Engineer: The target, a choloylglycine hydrolase/NAAA C-terminal domain-containing protein, has this sequence: MCTRVLNNLNRKYIATARNMDWMFPLPTSLFTFDKGLNKIGMPISDNKKDNEKALKWCSKYASVVAMVGDEQSGWASSDGMNSMGLAANVLYDCNATYAKDQPCKEGQLSVLRWVQYVLDNFVFVKEVVSEFEQQKIELVSADVPNSDGKPATLHLSVSDVTGNSAIIEVYNGQFYIHSKDEYVVMTNDPSYDQQLKIDAYWKWQWSDENIAASHTIPGGPFSADRFERALFYISHMNAPTSHDEALAQAKSVVANACVPLGYNVQMTESPNISNTLWTTLVNHSEQKYYFSNARTANTIWVDLHTFDFNEPVKCLDMVTISSDNQVINNSYEGQVNELLTPVLDPYSPNLFIPDEICRIGA

The starting design, an 82-residue minibinder, has this one: MEFDDDEDDALDFPKDVFKEVFKLFKKSIGNDDLTFDEVRSNLELTIDFKSFVADFFMKNKDKFSKFEQKFLKYIFRNQFRF

Here is the predicted structure of the unmutated complex.
């Protein structure tokens, strides 16, 4: 379960906030990627035919990405921002379905690499929309890293420096796109069209001009309630007068949508009861990416404007899992640009394609 | 054992409005035999009916006084919760 909120109340001061909610701890690291890196859309296979089907690209933009997983289980790009101020987030969507064997596709893209593909290639929401409307990419199912084979059923939100927004769902391998500037909230289920019908009902409930402090808003931790509560609050805030205020507003709205630590009312066969693990914030104009673990008071950020991309991909571990024990890296507070250290690119095609890496200067 | 005095008479304003809105909803989906209990037990129908209610009252708000609108919102909110 997750909540994403775009604050576009003032187009001068755009902020995106996202909670990551999950049933159990997930290993999580911050990665930075330079532009000019060769990427492959699928894990390298011993079967050369599989590698030929994989989507391939060279990154046009640098990025910072919250990656779920580790070297053993693999890496999922869950949330991030690029050097042009595009933000992309994948949230759990139990209704997402992927098609097998799709004809006439440009290539296969693992659902775990969807955010990285978007951040590497686009600047504006309209470009992302144009790409996925063509239905040329085969999005391929994969398991959530470190989760005993649970499928990653996901949907995507994007927001850009101009305050535009899109929501992209996938059903039977086809992309369904919702793009309007007022589509500032995404949670999990139901589908976005169904959630808009629920929202119409609540808008009618709230339309009385004389609703005082006695108005009712949905207070539950479930997806449809978190959507309505987040949207109600963000829609009734004064326009911000600074970047700091816009960030603070977005942060406060997602904090109200957090699922408290240790909350567990009921379990069903699907993971719809979870705790907030961490929160991210994006300052689109200044390209600052904030990360806060829910179990610490500390906040860190990466500033892409001043980041030294002098060499390969870099990483900072934020949450590691050892013998079912979660270790949270809480030694840092503030800007962590100098603390990231070089690692191999988890999405490099090196084993499939000759070792030349496309390098474009920052 | 009591006999019913009047079937669905006009003495209960919010109940009469609810019945009319639900009747129009059943027409809109082509299912005149649908019961409200069936709607409450089906997520897709609940979503569709809530959307229909919102559209009806937003389009017809001038037909109701401010007091009536407030009272109808209260009644519809309490008939089912999402």

Where do they meet?

Analyst: The binder's third and fourth helices lie against a helical stretch of the target, from Gln194 to Ser207, and nearby loops. The site offers aromatic surface at Tyr201 and Trp204, with polar side chains such as Lys197 and Gln205 alongside. All structures here, and all gains, losses and unchanged outcomes, are computed rather than measured.

Engineer: Take K73R+F76L, in the binder's fourth helix. Lys73 hydrogen-bonds to the target's Trp204, Gln205 and Ser207, while Phe76 rests on Trp204 and makes a backbone hydrogen bond to Tyr201. Keep or toss?

Analyst: Toss; predicted binding is far worse. The mutant has no reliable placement on the target. Arginine may not reproduce lysine's hydrogen bonds, or leucine may cover Trp204 poorly, but the pair doesn't separate the two.

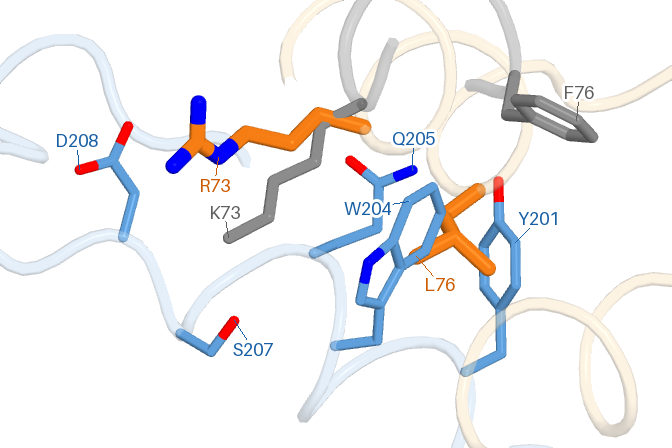
K73R+F76L overlaid on the earlier pose near Tyr201, Trp204, Gln205 and Ser207, with old side chains gray, new ones orange and target residues blue. The close-ups each come from a single predicted structure, whose polar contacts are dashed; some don't hold up in repeat predictions, and the text doesn't count them.

Engineer: In the third helix, Lys50 lies against the target's Tyr201. With K50M, would the binder be expected to hold on more firmly?

Analyst: Yes, more firmly in the prediction, so this becomes the working design. Met50 keeps Tyr201 and also reaches Ile198. A flexible, uncharged chain probably suits that greasy patch better than one ending in a charge.

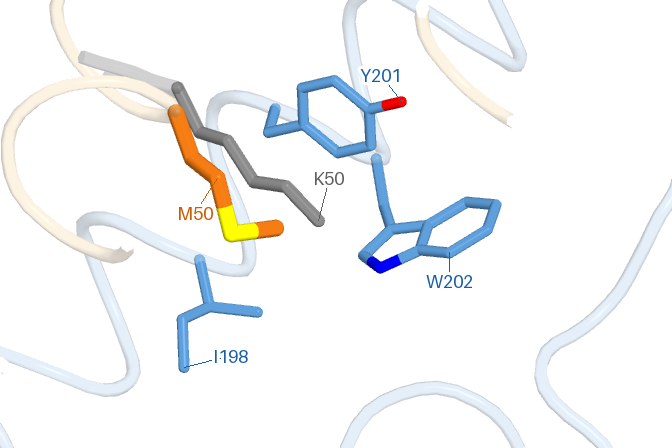
K50M beside the target's Ile198, Tyr201 and Trp202.

Engineer: Binder Ile47, in the same helix, now touches Pro190, Gln194, Lys197 and Ile198. How would you classify I47V: enhancing, neutral or detrimental?

Analyst: Detrimental to predicted affinity, so isoleucine stays. Val47 retains the other contacts but loses Pro190, suggesting that isoleucine's extra carbon supplies useful reach.

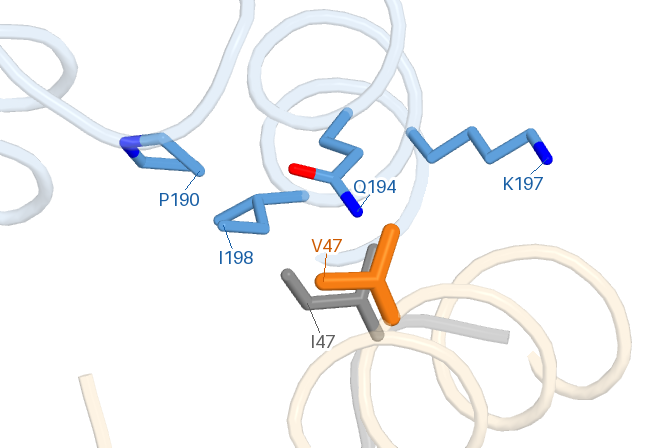
I47V among the target's Pro190, Gln194, Lys197 and Ile198.

Engineer: F57Y+F76L changes phenylalanines on the third and fourth helices, both leaning on the target's Trp204. Is it one to keep?

Analyst: No, computed binding falls sharply, and no dependable pose emerges. Tyrosine's hydroxyl may be awkward there, but F76L appears in both mutants that have lost their pose, so it could be responsible.

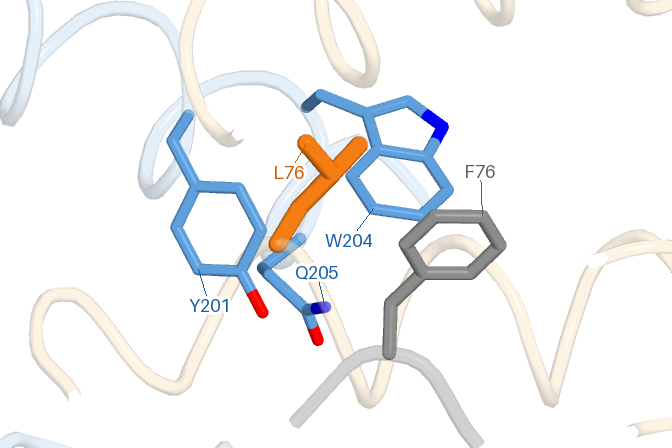
F76L from this pair, overlaid on the earlier pose near Tyr201, Trp204 and Gln205.

Engineer: Arg77, in the binder's fourth helix, touches Trp202, Gln205 and Thr216. It hydrogen-bonds to Gln205 and, through its backbone, to Tyr201. Would R77M tighten the modelled grip?

Analyst: No, the modelled grip loosens, and arginine stays. Met77 preserves the backbone bond and still touches Gln205 and Thr216, but the Gln205 hydrogen bond and Trp202 contact disappear. This spot seems to favor a long side chain with a polar tip.

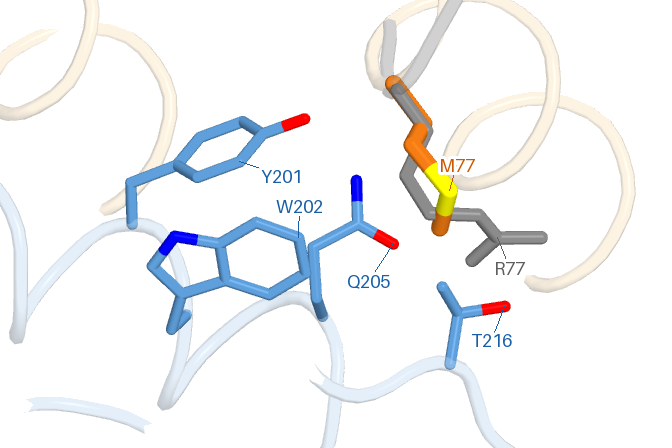
R77M near the target's Tyr201, Trp202, Gln205 and Thr216.

Engineer: Binder Ala54, in the third helix, sits against Ala200, and Phe76 against Trp204. What class of effect does A54L+F76W have?

Analyst: Strongly detrimental, by prediction, with no trustworthy pose. Both substitutions add bulk, so crowding is plausible, though either could be the cause.

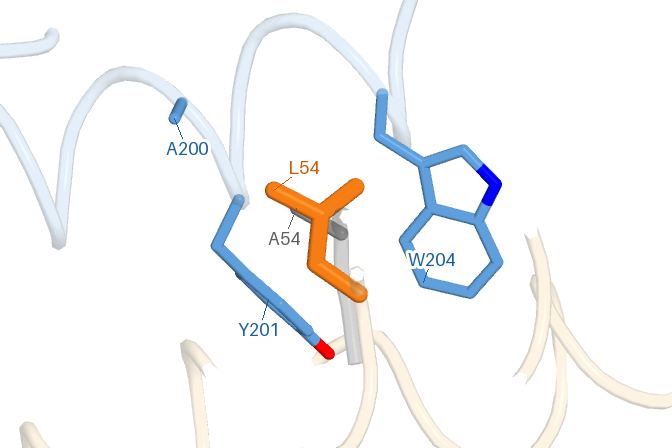
A54L from this pair, beside the target's Ala200, Tyr201 and Trp204.

Engineer: A54Q+A54's neighbor substitution F57L, written A54Q+F57L, alters the alanine facing Ala200 and the phenylalanine on Trp204. Keep or toss?

Analyst: Toss; binding is predicted to be much poorer, and the binder's placement is again uncertain. Glutamine may be too large for position 54, and leucine may fit Trp204 badly. Their effects can't be disentangled.

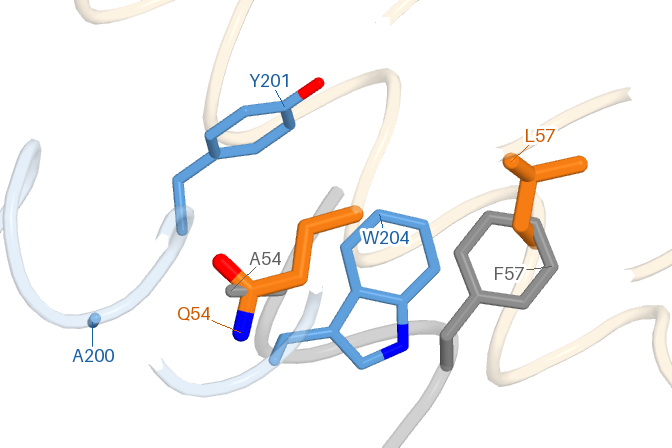
A54Q+F57L near the target's Ala200, Tyr201 and Trp204.

Engineer: With F57I alone replacing that ring against Trp204, would the binder hold more firmly?

Analyst: No, far less firmly in the model, which finds no convincing pose. Here a single substitution is responsible, so being hydrophobic isn't enough at 57. Isoleucine branches close to the backbone and may lack the reach or shape to lie along tryptophan.

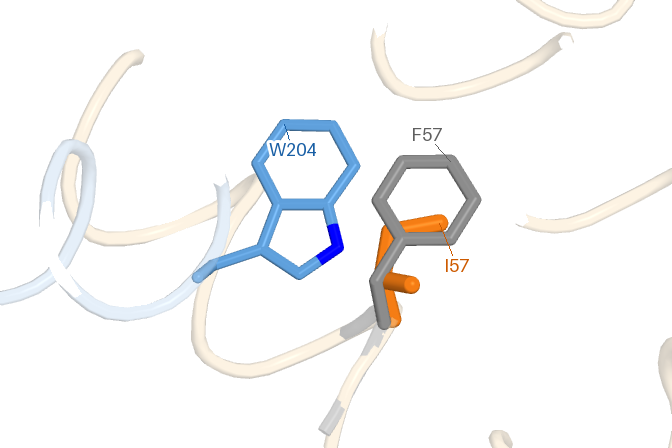
F57I beside the target's Trp204.

Engineer: A54G+F80M changes the alanine against Ala200 and a fourth-helix phenylalanine against Tyr201. Enhancing, neutral or detrimental?

Analyst: Strongly enhancing for predicted affinity, and both substitutions enter the working design. Gly54 only grazes Ala200, Tyr201 and Trp204, while Met80 maintains the Tyr201 contact. Phe76 loses its backbone bond to Tyr201, and Arg77 its contact with Trp202, so the contacts don't explain the gain. Glycine may let the helices settle closer, or methionine may adapt better to Tyr201; neither is tested alone.

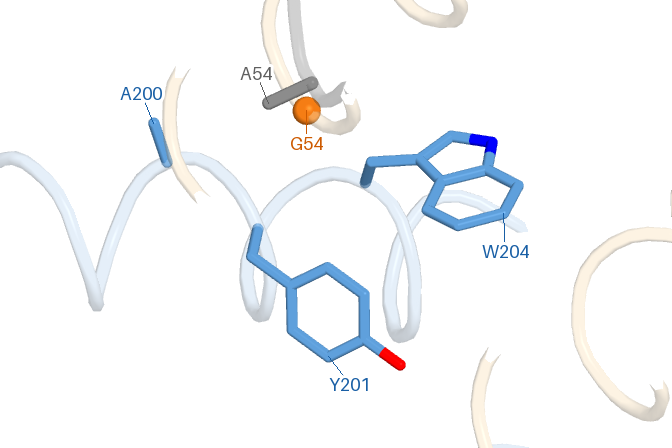
A54G from this pair, facing the target's Ala200, Tyr201 and Trp204.

Engineer: Binder Ile47 still touches Pro190, Gln194, Lys197 and Ile198. Do we keep or toss I47P?

Analyst: Toss; expected binding drops steeply. Like valine, Pro47 loses Pro190, and a new backbone hydrogen bond between binder Ser51 and target Lys197 doesn't compensate. Proline also lacks the amide hydrogen that helices rely on, so distortion may add to the cost.

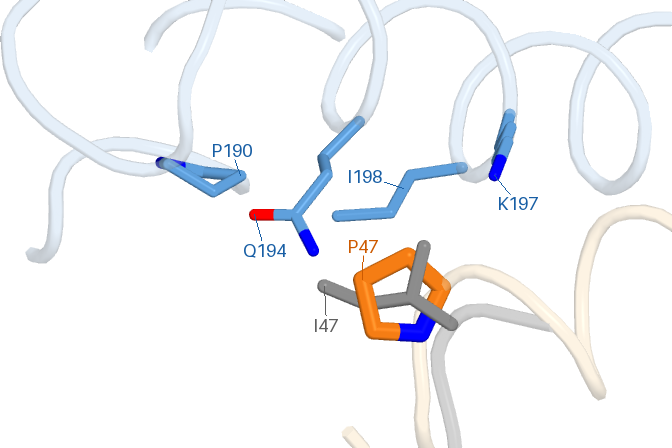
I47P among the target's Pro190, Gln194, Lys197 and Ile198.

Engineer: In the third helix, Leu43 has no persistent target contact, and Phe57 rests on Trp204. Would L43R+F57M give a firmer hold?

Analyst: Yes, the predicted hold is firmer, and the working design takes both. Arg43 forms a salt bridge with the target's Asp189 and lies against Pro190, while Met57 stays on Trp204. The charge pair is a plausible contributor, though credit can't be assigned. Position 57 evidently needn't be aromatic: unbranched methionine may follow the ring where isoleucine cannot.

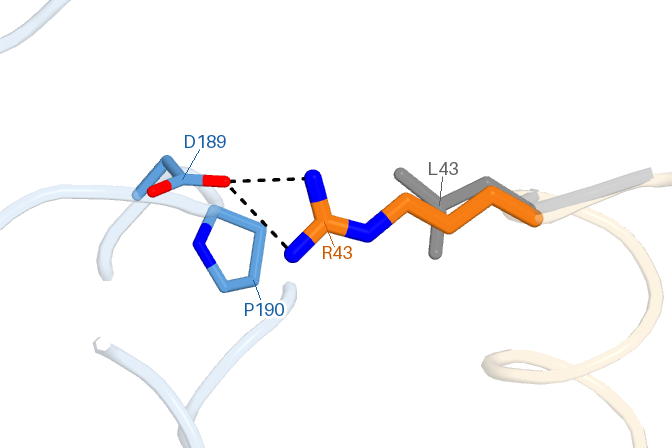
L43R from this pair, beside the target's Asp189 and Pro190.

Engineer: Further along that helix, Val53 touches Tyr201 and Trp204, and Met58 touches Trp204 and Ser207. How does V53S+M58Q classify?

Analyst: As heavily detrimental to computed affinity, so it is dropped. The binder shifts, Ser53 has no lasting contact, and Gln58 merely brushes Lys203, Trp204 and Ser207. Together, these polar replacements probably strip nonpolar cover from the target's rings.

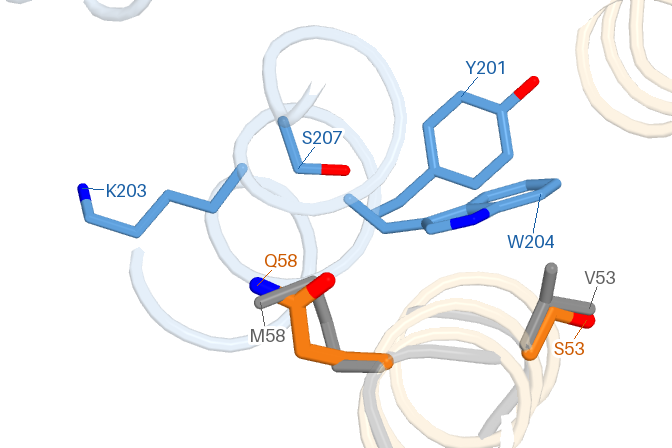
V53S+M58Q near the target's Tyr201, Lys203, Trp204 and Ser207.

Engineer: Binder Phe76 remains against Trp204. Keep or toss F76N?

Analyst: Toss; predicted binding worsens greatly. Asn76 hydrogen-bonds to Tyr201 and touches both it and Trp204, but the pose moves and Met80 loses Tyr201. A small amide seems a poor exchange for a broad ring. The mutants with leucine or tryptophan here also fare badly, although each carries another substitution.

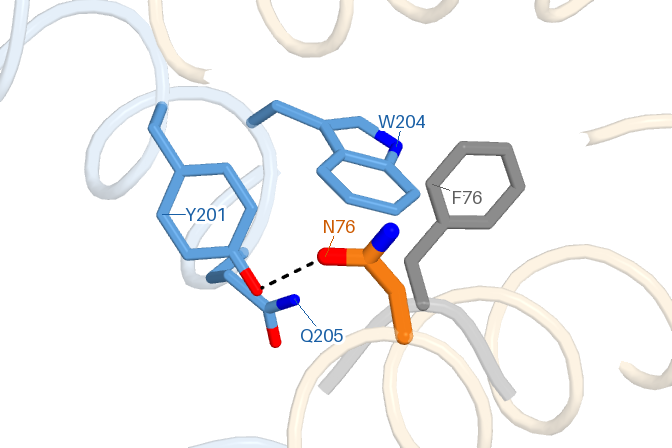
F76N near the target's Tyr201, Trp204 and Gln205.

Engineer: Which design comes out best overall?

Analyst: The one carrying L43R+K50M+A54G+F57M+F80M, with a confidently modelled interface and far better predicted binding than the start. Its sequence is: MEFDDDEDDALDFPKDVFKEVFKLFKKSIGNDDLTFDEVRSNRELTIDFMSFVGDFMMKNKDKFSKFEQKFLKYIFRNQMRF

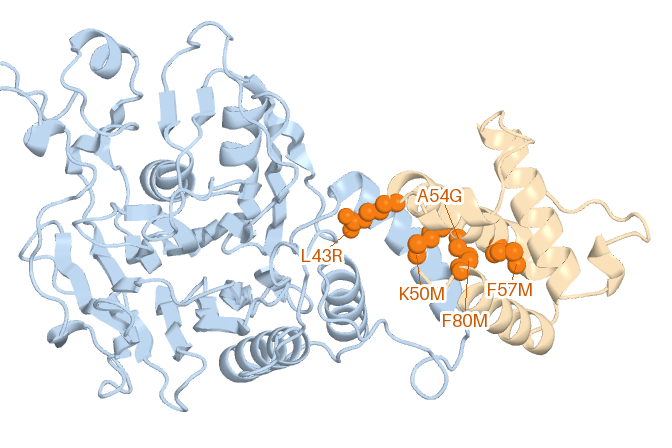
The final complex, with the target pale blue, the binder pale orange and side chains differing from the start as orange spheres.

Engineer: What does this target want from a binder?

Analyst: The predictions favor nonpolar cover for its Ile198, Tyr201 and Trp204, supplied by the binder's Met50, Val53, Met57, Met58, Phe76 and Met80. Isoleucine at 47 reaches Pro190, and a very small residue appears to suit 54, though that evidence comes only from paired substitutions.

Around this core, they favor long or charged polar partners. Binder Arg43 pairs with target Asp189, Asp48 with Lys197, and Lys66 with Glu209. Lys73 and Arg77 hydrogen-bond around Gln205, and Lys61 to the backbone of Ser207. Of these, only Arg77 is tested by itself.

They argue against valine or proline at 47, isoleucine at 57, asparagine at 76 and methionine at 77, and more tentatively against bulk at 54 or polar residues at 53 and 58.